Designing a minibinder for an Actinomycetes helix-turn-helix transcriptional regulator

The starting design is an 80-residue minibinder that rests its strands against a helix-turn-helix transcriptional regulator from Actinomycetes. All structures here are computed, and every statement about binding is a prediction drawn from a modeled interface, with nothing measured.

Target sequence: MKRKVGYTWRLREAMAQHRIFTATELVPLLRERGIDLSASQVHRLVSGTPERLSLQVLSALCDILSCTPADLVTTTAENAGVRKTATGDLATPPANVAKLRPRPARILPDA

Starting binder sequence: SEVEYYLEESLKIMDAYEDKPGAMFEMDISKKNFKEVIKRLKKYADVEELEDDVYRVRRKGGKRRFVFMFAGGKVFIKAQ

Computed backbone of the complex, before any changes:
């Protein structure tokens, strides 16, 4: 009867789509927006799943990545006690699924 | 053999884009398969971990460096 809520932190995926692959690249961009986090703090932000995040930092990230908060945080909710096995990509495709293929990105001169 | 598929595709991408900086690719992949592909890539390429789930890869015999990053059930590959 209780509700189980959760979330997925999607910062690294959003960074990749903006052609930013490392936390190190993010440090100066955050500093430009008044967010003075250490490199270690930025690495934890990118590689981890924060339990607490200031709205100022969220706003800066959205500006850097030209996105909205919903692009960075996906929420879930379900009834507690219902086991829904999270499936990885391998558990999803049955034997007759077409082969996975790389999807080339366009080359951008200044990624 | 899904790992073999991803490994072969990664090698093909690096070979085909040796001369094309800025090209970027994504493939759907589990984290387990991503880690195994990175492990096997060490046989064919120089692999350096830059951060958790982020690796710089250079094909042996090649000069172009690529960055492989895992996020959200995908690997992203960018030619540097």
């Amino acid at each position: 009867m209780k509700r189980k809520v959760g979330y997925t932190w999607r910062l690294r995926e959003a960074m990749a789509q903006h052609r930013i692959f490392t936390a190190t690249e993010l440090v100066p961009l955050l500093r430009e927006r008044g967010i003075d986090l250490s490199a270690s703090q930025v690495h934890r932000l990118v590689s981890g799943t924060p339990e607490r995040l200031s709205l100022q930092v969220l706003s800066a990230l959205c500006d850097i990545l030209s996105c909205t908060p919903a692009d960075l945080v996906t929420t879930t909710a379900e009834n507690a006690g219902v086991r829904k096995t999270a499936t990885g990509d391998l558990a999803t495709p049955p034997a007759n699924v077409a082969k996975l293929r790389p999807r080339p990105a366009r080359i951008l001169p200044d990624a | 053999s899904e790992v073999e598929y991803y490994l072969e595709e990664s090698l093909k991408i690096m070979d085909a884009y040796e001369d094309k900086p800025g090209a970027m690719f994504e493939m759907d992949i589990s984290k387990k398969n991503f880690k195994e592909v990175i492990k096997r890539l060490k046989k064919y390429a120089d692999v350096e971990e830059l951060e958790d789930d982020v690796y710089r890869v250079r094909r042996k015999g090649g000069k172009r460096r690529f960055v492989f990053m895992f996020a959200g059930g995908k690997v992203f590959i960018k030619a540097q």

Binder M24, V67, M69, F76 and K78 gather around target F21, while binder G22 and K78 hydrogen-bond to target R19. Binder A71 lies against the target helix carrying R12 and E13. Salt bridges join binder E51 to target R12 and binder E26 to target R103. Each candidate mutates the running best, which at first is this design.

1. Problem: What does A23→W in strand 1 do? Solution: The candidate is predicted to bind more weakly. The alanine has no lasting contact with the target, and with tryptophan the binder cannot be placed reliably, so the cause is unclear.

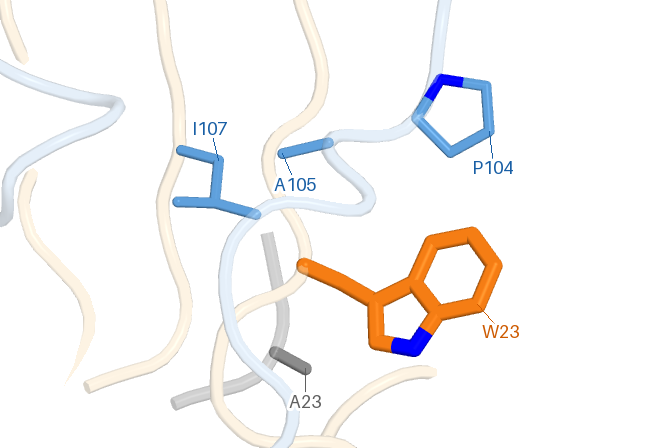
A23→W is shown near target P104, A105 and I107, with the old side chain gray, the new one orange and target residues blue. Here and below, any dashes link polar atoms that lie close in one sampled model; a bond that most other predictions lack is treated as absent in the text.

2. Problem: How do Y6→F and E9→M in helix 1 fare together? Solution: Weaker binding is predicted. Neither original residue steadily engages the target, and the candidate's placement is too uncertain to explain the loss.

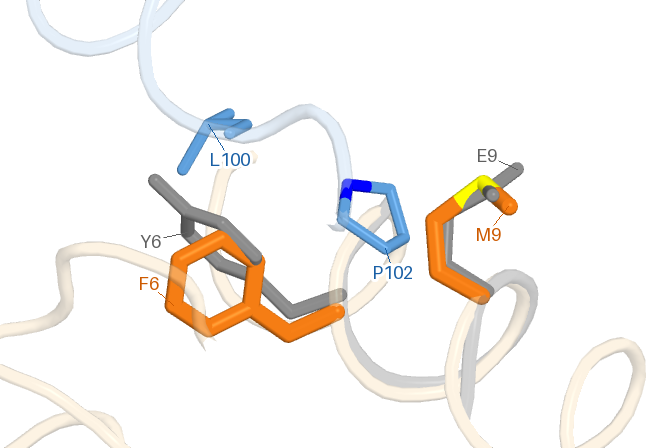
Y6→F and E9→M appear with target L100 and P102.

3. Problem: What follows from M27→Q in strand 1? Solution: Predicted binding stays about the same. Unlike methionine, glutamine hydrogen-bonds to the backbone of target R103 and rests against P104 and A105. The added contacts bring no clear benefit, and the mutation is dropped.

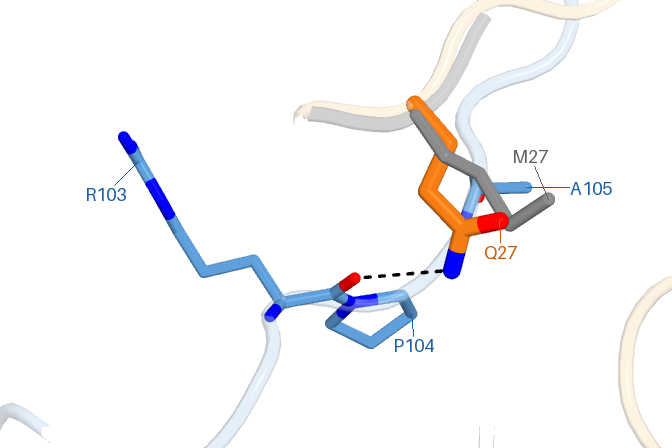
M27→Q is shown with target R103, P104 and A105, the old binder overlaid on the new pose.

4. Problem: How does K74→L in strand 5 compare? Solution: It is predicted to bind more weakly. The lysine sits near target R103, another positive charge, so removing it might seem helpful. The leucine variant has no dependable modeled position, however, leaving the result unexplained.

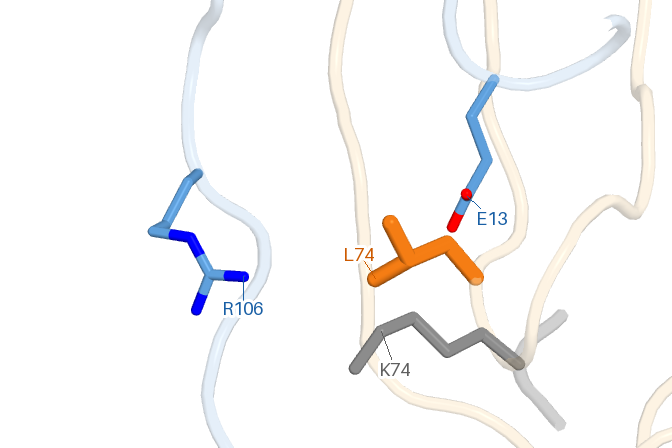
K74→L is drawn with target E13 and R106.

5. Problem: What is the effect of F76→W in strand 5? Solution: The candidate is predicted to bind more tightly and becomes the running best. Phenylalanine touches target E13, A16 and F21; tryptophan keeps A16 and F21, gives up E13 and reaches Q17 and L108. Its larger ring system probably helps bridge the target's helix and C-terminal tail. Binder E26 also comes to rest against target R106.

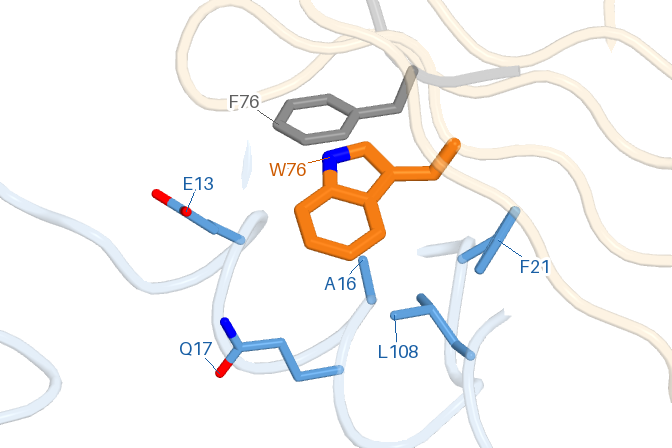
F76→W sits among target E13, A16, Q17, F21 and L108.

6. Problem: What happens with S10→A in helix 1? Solution: The prediction is essentially unchanged, and serine stays. Alanine generally suits helices, but neither residue maintains contact with the target here.

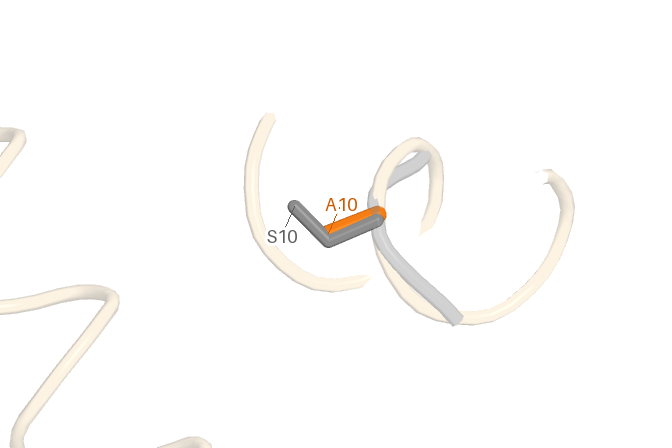
S10→A is shown, with no target residue near enough to draw.

7. Problem: What comes of pairing A23→N in strand 1 with E51→T in strand 2? Solution: The pair is predicted to bind more weakly. Binder A23 only grazes target R19, whereas binder E51 forms a salt bridge with target R12 and contacts target T22, A23, T24 and H43. Short, neutral threonine might sacrifice these interactions, but the new arrangement is uncertain and neither mutation can be singled out.

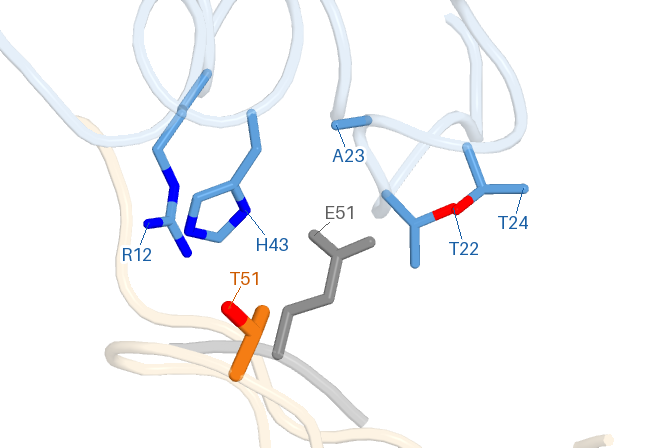
E51→T appears with target R12, T22, A23, T24 and H43.

8. Problem: How does M24→L in strand 1 fare? Solution: It is predicted to bind far more tightly and is carried forward. Leucine retains methionine's contacts with target R19, F21 and L108, including the backbone hydrogen bond to L108, and adds Q17. Its branched, less flexible side chain may fit this patch more snugly. Elsewhere, binder V54 meets target F21, and the backbone of binder D52 bonds to target R12, which loses its salt bridge with binder E51.

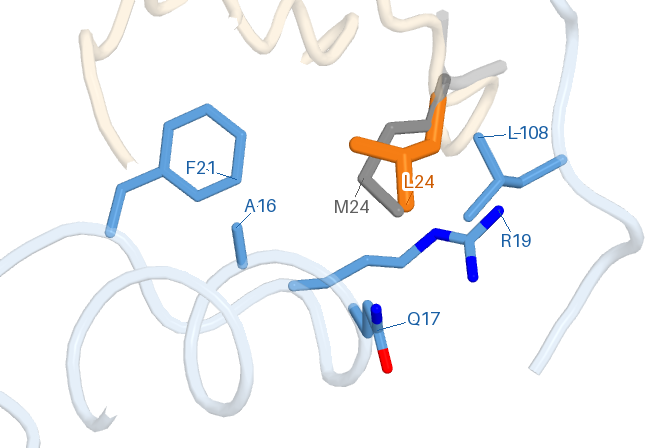
M24→L is shown among target A16, Q17, R19, F21 and L108.

9. Problem: What do E2→F and I13→L in helix 1 do together? Solution: Predicted binding is much the same, so neither is kept. Glutamate only brushes target P102, while phenylalanine settles against L100 and P102. Binder position 13 skims target A105 either way. The extra nonpolar contact yields no net gain in this pairing.

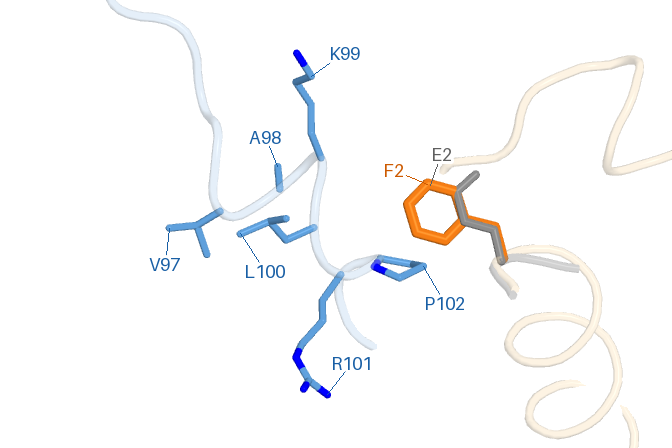
E2→F lies beside the target stretch from V97 to P102.

10. Problem: What follows from V75→A in strand 5? Solution: Binding is predicted to weaken. Neither residue engages the target steadily, so the effect is probably indirect, perhaps through looser packing within the binder. Binder E26 loses its salt bridge to target R103, although binder Y5 and Y6 gain contacts with that arginine.

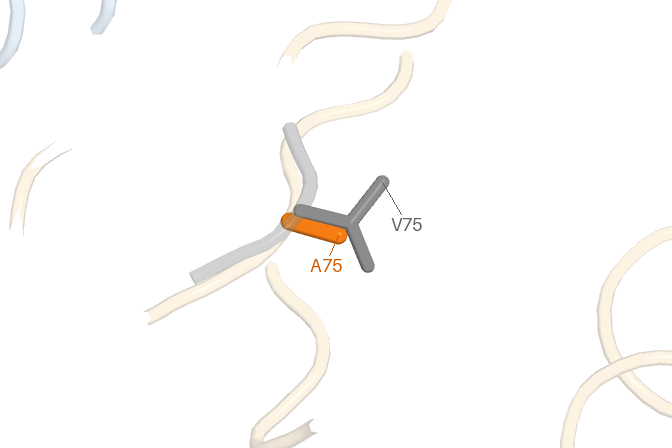
V75→A is shown, with no target residue within drawing range.

11. Problem: How does the loop mutation G72→S compare? Solution: This candidate is predicted to bind more weakly. Both residues just graze target E13, but binder E26 loses its salt bridge with target R103, and binder E51 no longer rests on target H43. Glycine may permit a loop shape that a side chain disturbs.

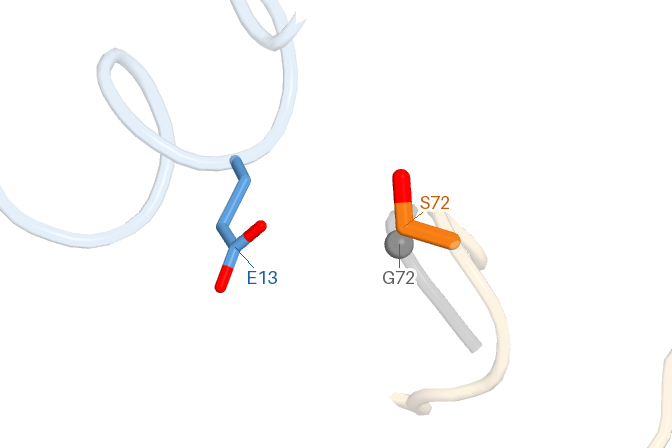
G72→S is drawn beside target E13.

12. Problem: What happens when Y6→Q in helix 1 accompanies F25→Y in strand 1? Solution: The candidate is predicted to bind far more weakly. Glutamine gives up the tyrosine ring's contact with target P102. At binder position 25, phenylalanine leans on target I107, whereas tyrosine merely brushes P104 and A105. The salt bridge from binder E26 to target R103 also goes. Lost nonpolar contact along the tail is a plausible cause, though each mutation's share is unknown.

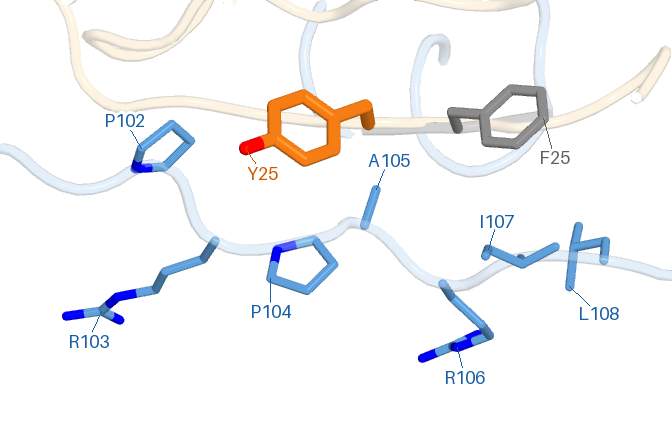
F25→Y appears along the target stretch from P102 to L108.

13. Problem: How do M27→Q in strand 1 and E51→G in strand 2 fare together? Solution: Predicted binding holds roughly level, and neither is kept. Methionine touches target A105; glutamine adds P104 and a hydrogen bond to the R103 backbone. Glycine abandons glutamate's contacts with target T22, A23, T24 and H43. Gains and losses may cancel, or binder E51 may matter less than its contacts suggest.

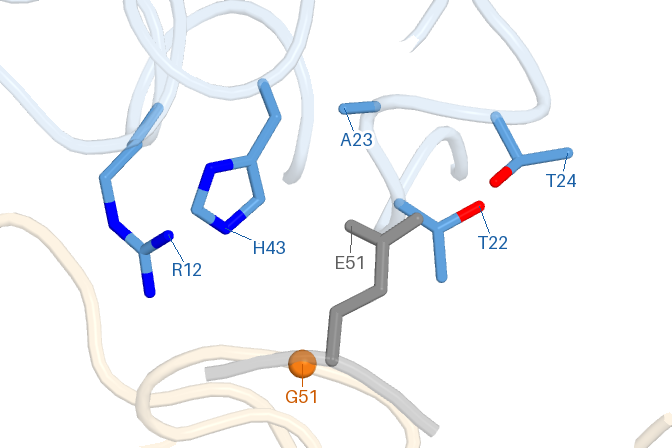
E51→G is shown with target R12, T22, A23, T24 and H43.

14. Problem: What does L24→I in strand 1 do? Solution: Weaker binding is predicted. Isoleucine keeps target R19, F21 and L108 but misses Q17, perhaps because it branches closer to the backbone. The contacts that binder D52 and V54 gained alongside leucine vanish, and the salt bridge from binder E51 to target R12 returns. With size unchanged, shape appears to matter.

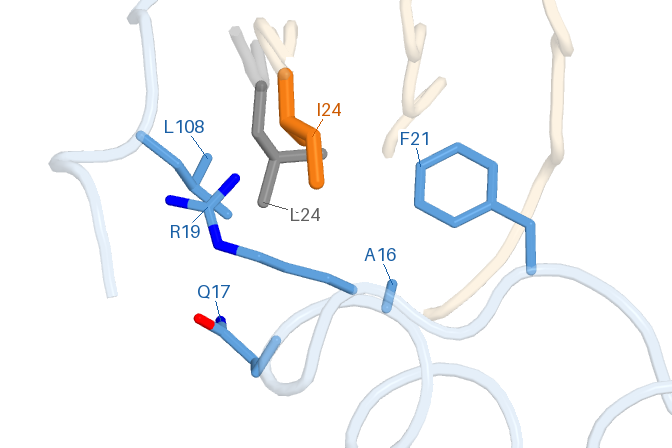
L24→I sits among target A16, Q17, R19, F21 and L108.

15. Problem: What about L24→F at the same site? Solution: It is predicted to bind more weakly than the running best. The ring also holds target R19, F21 and L108 without Q17, and binder E26 loses its salt bridge to target R103. A flat, bulkier side chain seems to fit less well in this design.

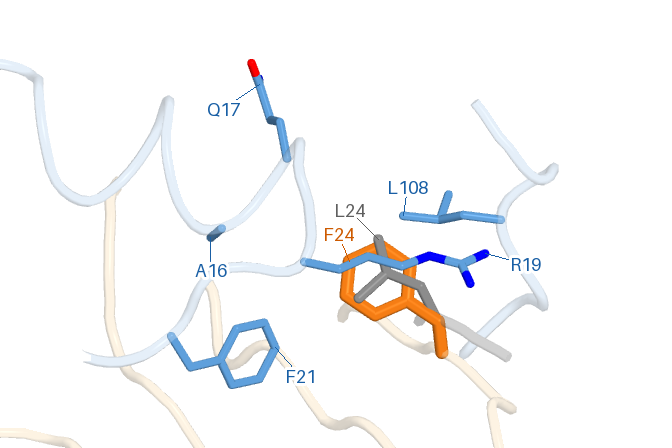
L24→F is drawn with target A16, Q17, R19, F21 and L108.

16. Problem: What comes of E2→Y in helix 1 with V67→G in strand 4? Solution: The pair is predicted to bind more tightly, and both join the running best. Where glutamate grazes target P102, tyrosine lies along L100, R101 and P102 and hydrogen-bonds to the backbones of L100 and R101. Glycine surrenders most of valine's contact with target F21. Binder L50 now meets target T22, and binder F70 replaces D52 in bonding to target R12. Tyrosine's ring and hydroxyl plausibly suit the exposed tail, but neither mutation is tested alone.

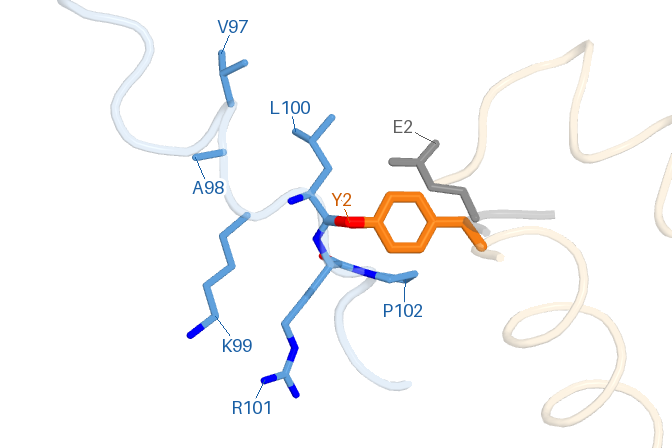
E2→Y appears beside the target stretch from V97 to P102.

17. Problem: How do F25→A and E26→V in strand 1 compare? Solution: Predicted binding hardly changes, and both are left behind. Alanine retains only a trace of phenylalanine's contact with target I107. Valine loses glutamate's salt bridges to target R103 and R106, yet keeps the backbone hydrogen bond with R106 and still touches R106 and L108. A new salt bridge from binder K74 to target E13 may compensate, or backbone pairing may matter more here than charge.

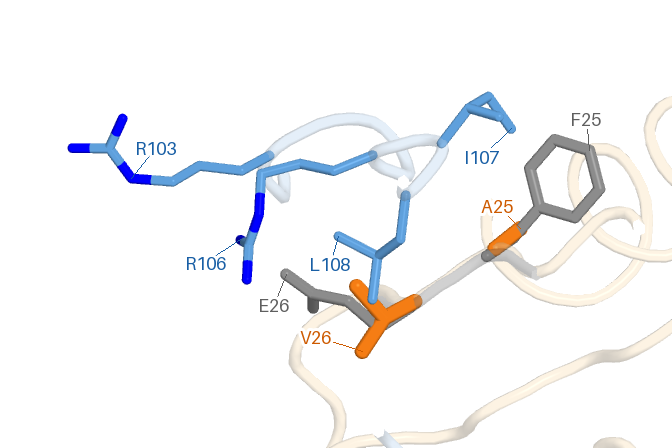
E26→V and F25→A are shown with target R103, R106, I107 and L108.

18. Problem: What is the effect of Y17→H in helix 1 with L24→F in strand 1? Solution: The candidate is predicted to bind about as tightly as the running best, which stands. Histidine loses tyrosine's contact with target I107, and phenylalanine again misses target Q17. The contacts do not explain why this pair is tolerated when L24→F alone fares worse in candidate 15; both the accompanying mutation and the parent design differ.

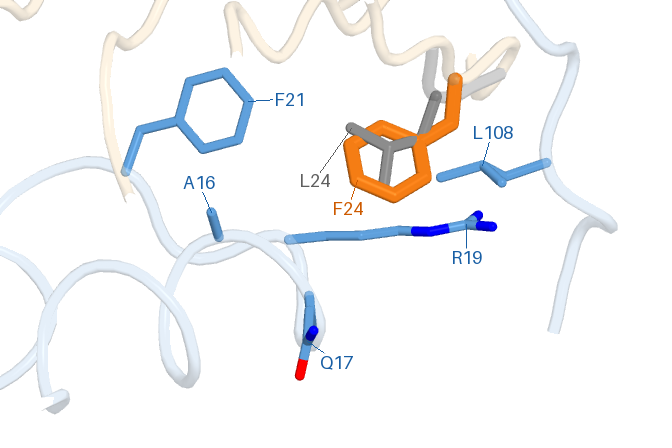
L24→F appears among target A16, Q17, R19, F21 and L108.

19. Problem: How does the loop mutation G72→K fare? Solution: It is predicted to bind more weakly. Glycine scarcely reaches target E13, while lysine forms a salt bridge with it and hydrogen-bonds to the backbone of target W9. However, binder Y5 and E26 lose their bonds to target R103, as does binder F70 to target R12. As with serine, replacing glycine may distort the loop and shift contacts elsewhere.

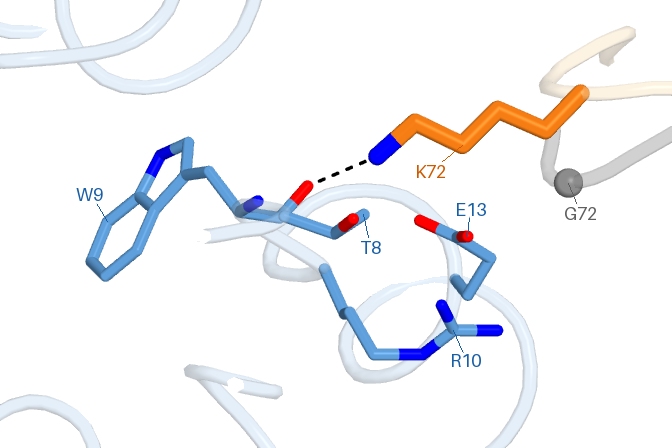
G72→K is drawn with target T8, W9, R10 and E13.

The overall best is candidate 16, carrying E2→Y, M24→L, V67→G and F76→W. It is predicted to bind far more tightly than the starting design, and its interface is modeled with confidence.

Final binder sequence: SYVEYYLEESLKIMDAYEDKPGALFEMDISKKNFKEVIKRLKKYADVEELEDDVYRVRRKGGKRRFGFMFAGGKVWIKAQ

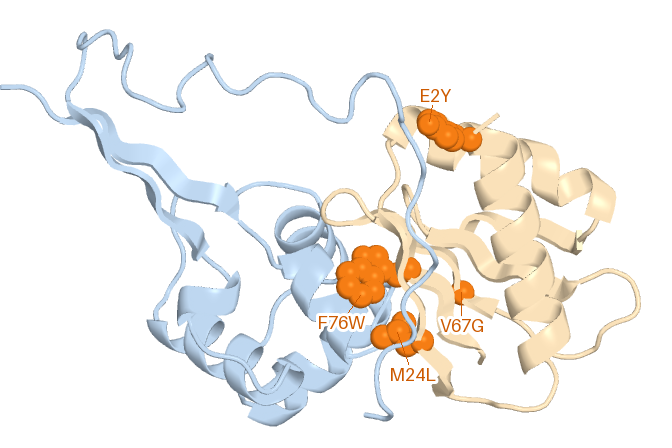
The whole final complex shows the target in pale blue and the binder in pale orange, with side chains that differ from the start as orange spheres.

For this target, the predictions favor well-fitted nonpolar side chains over the patch formed by target A16, Q17, F21 and L108. Leucine at binder position 24 and tryptophan at 76 have the clearest support, since each helps as a single mutation, and binder V54 and M69 complete the cluster. Along the target's tail, the favored design pairs the backbone of binder positions 24 and 26 with target L108 and R106, and sets binder Y2, Y5 and Y6 around target P102. The benefit of Y2 is seen only together with G67.

The predictions also favor keeping glycine at binder position 72 and valine at 75, despite their scant contact with the target. They argue against isoleucine at 24, less consistently against phenylalanine there, and strongly against combining Y6→Q with F25→Y. A23→W, K74→L and the pairs in candidates 2 and 7 are also disfavored, for unclear reasons. Salt bridges alone are a poor guide: a candidate can gain one and be predicted to bind more weakly, or lose one and be predicted to bind more tightly.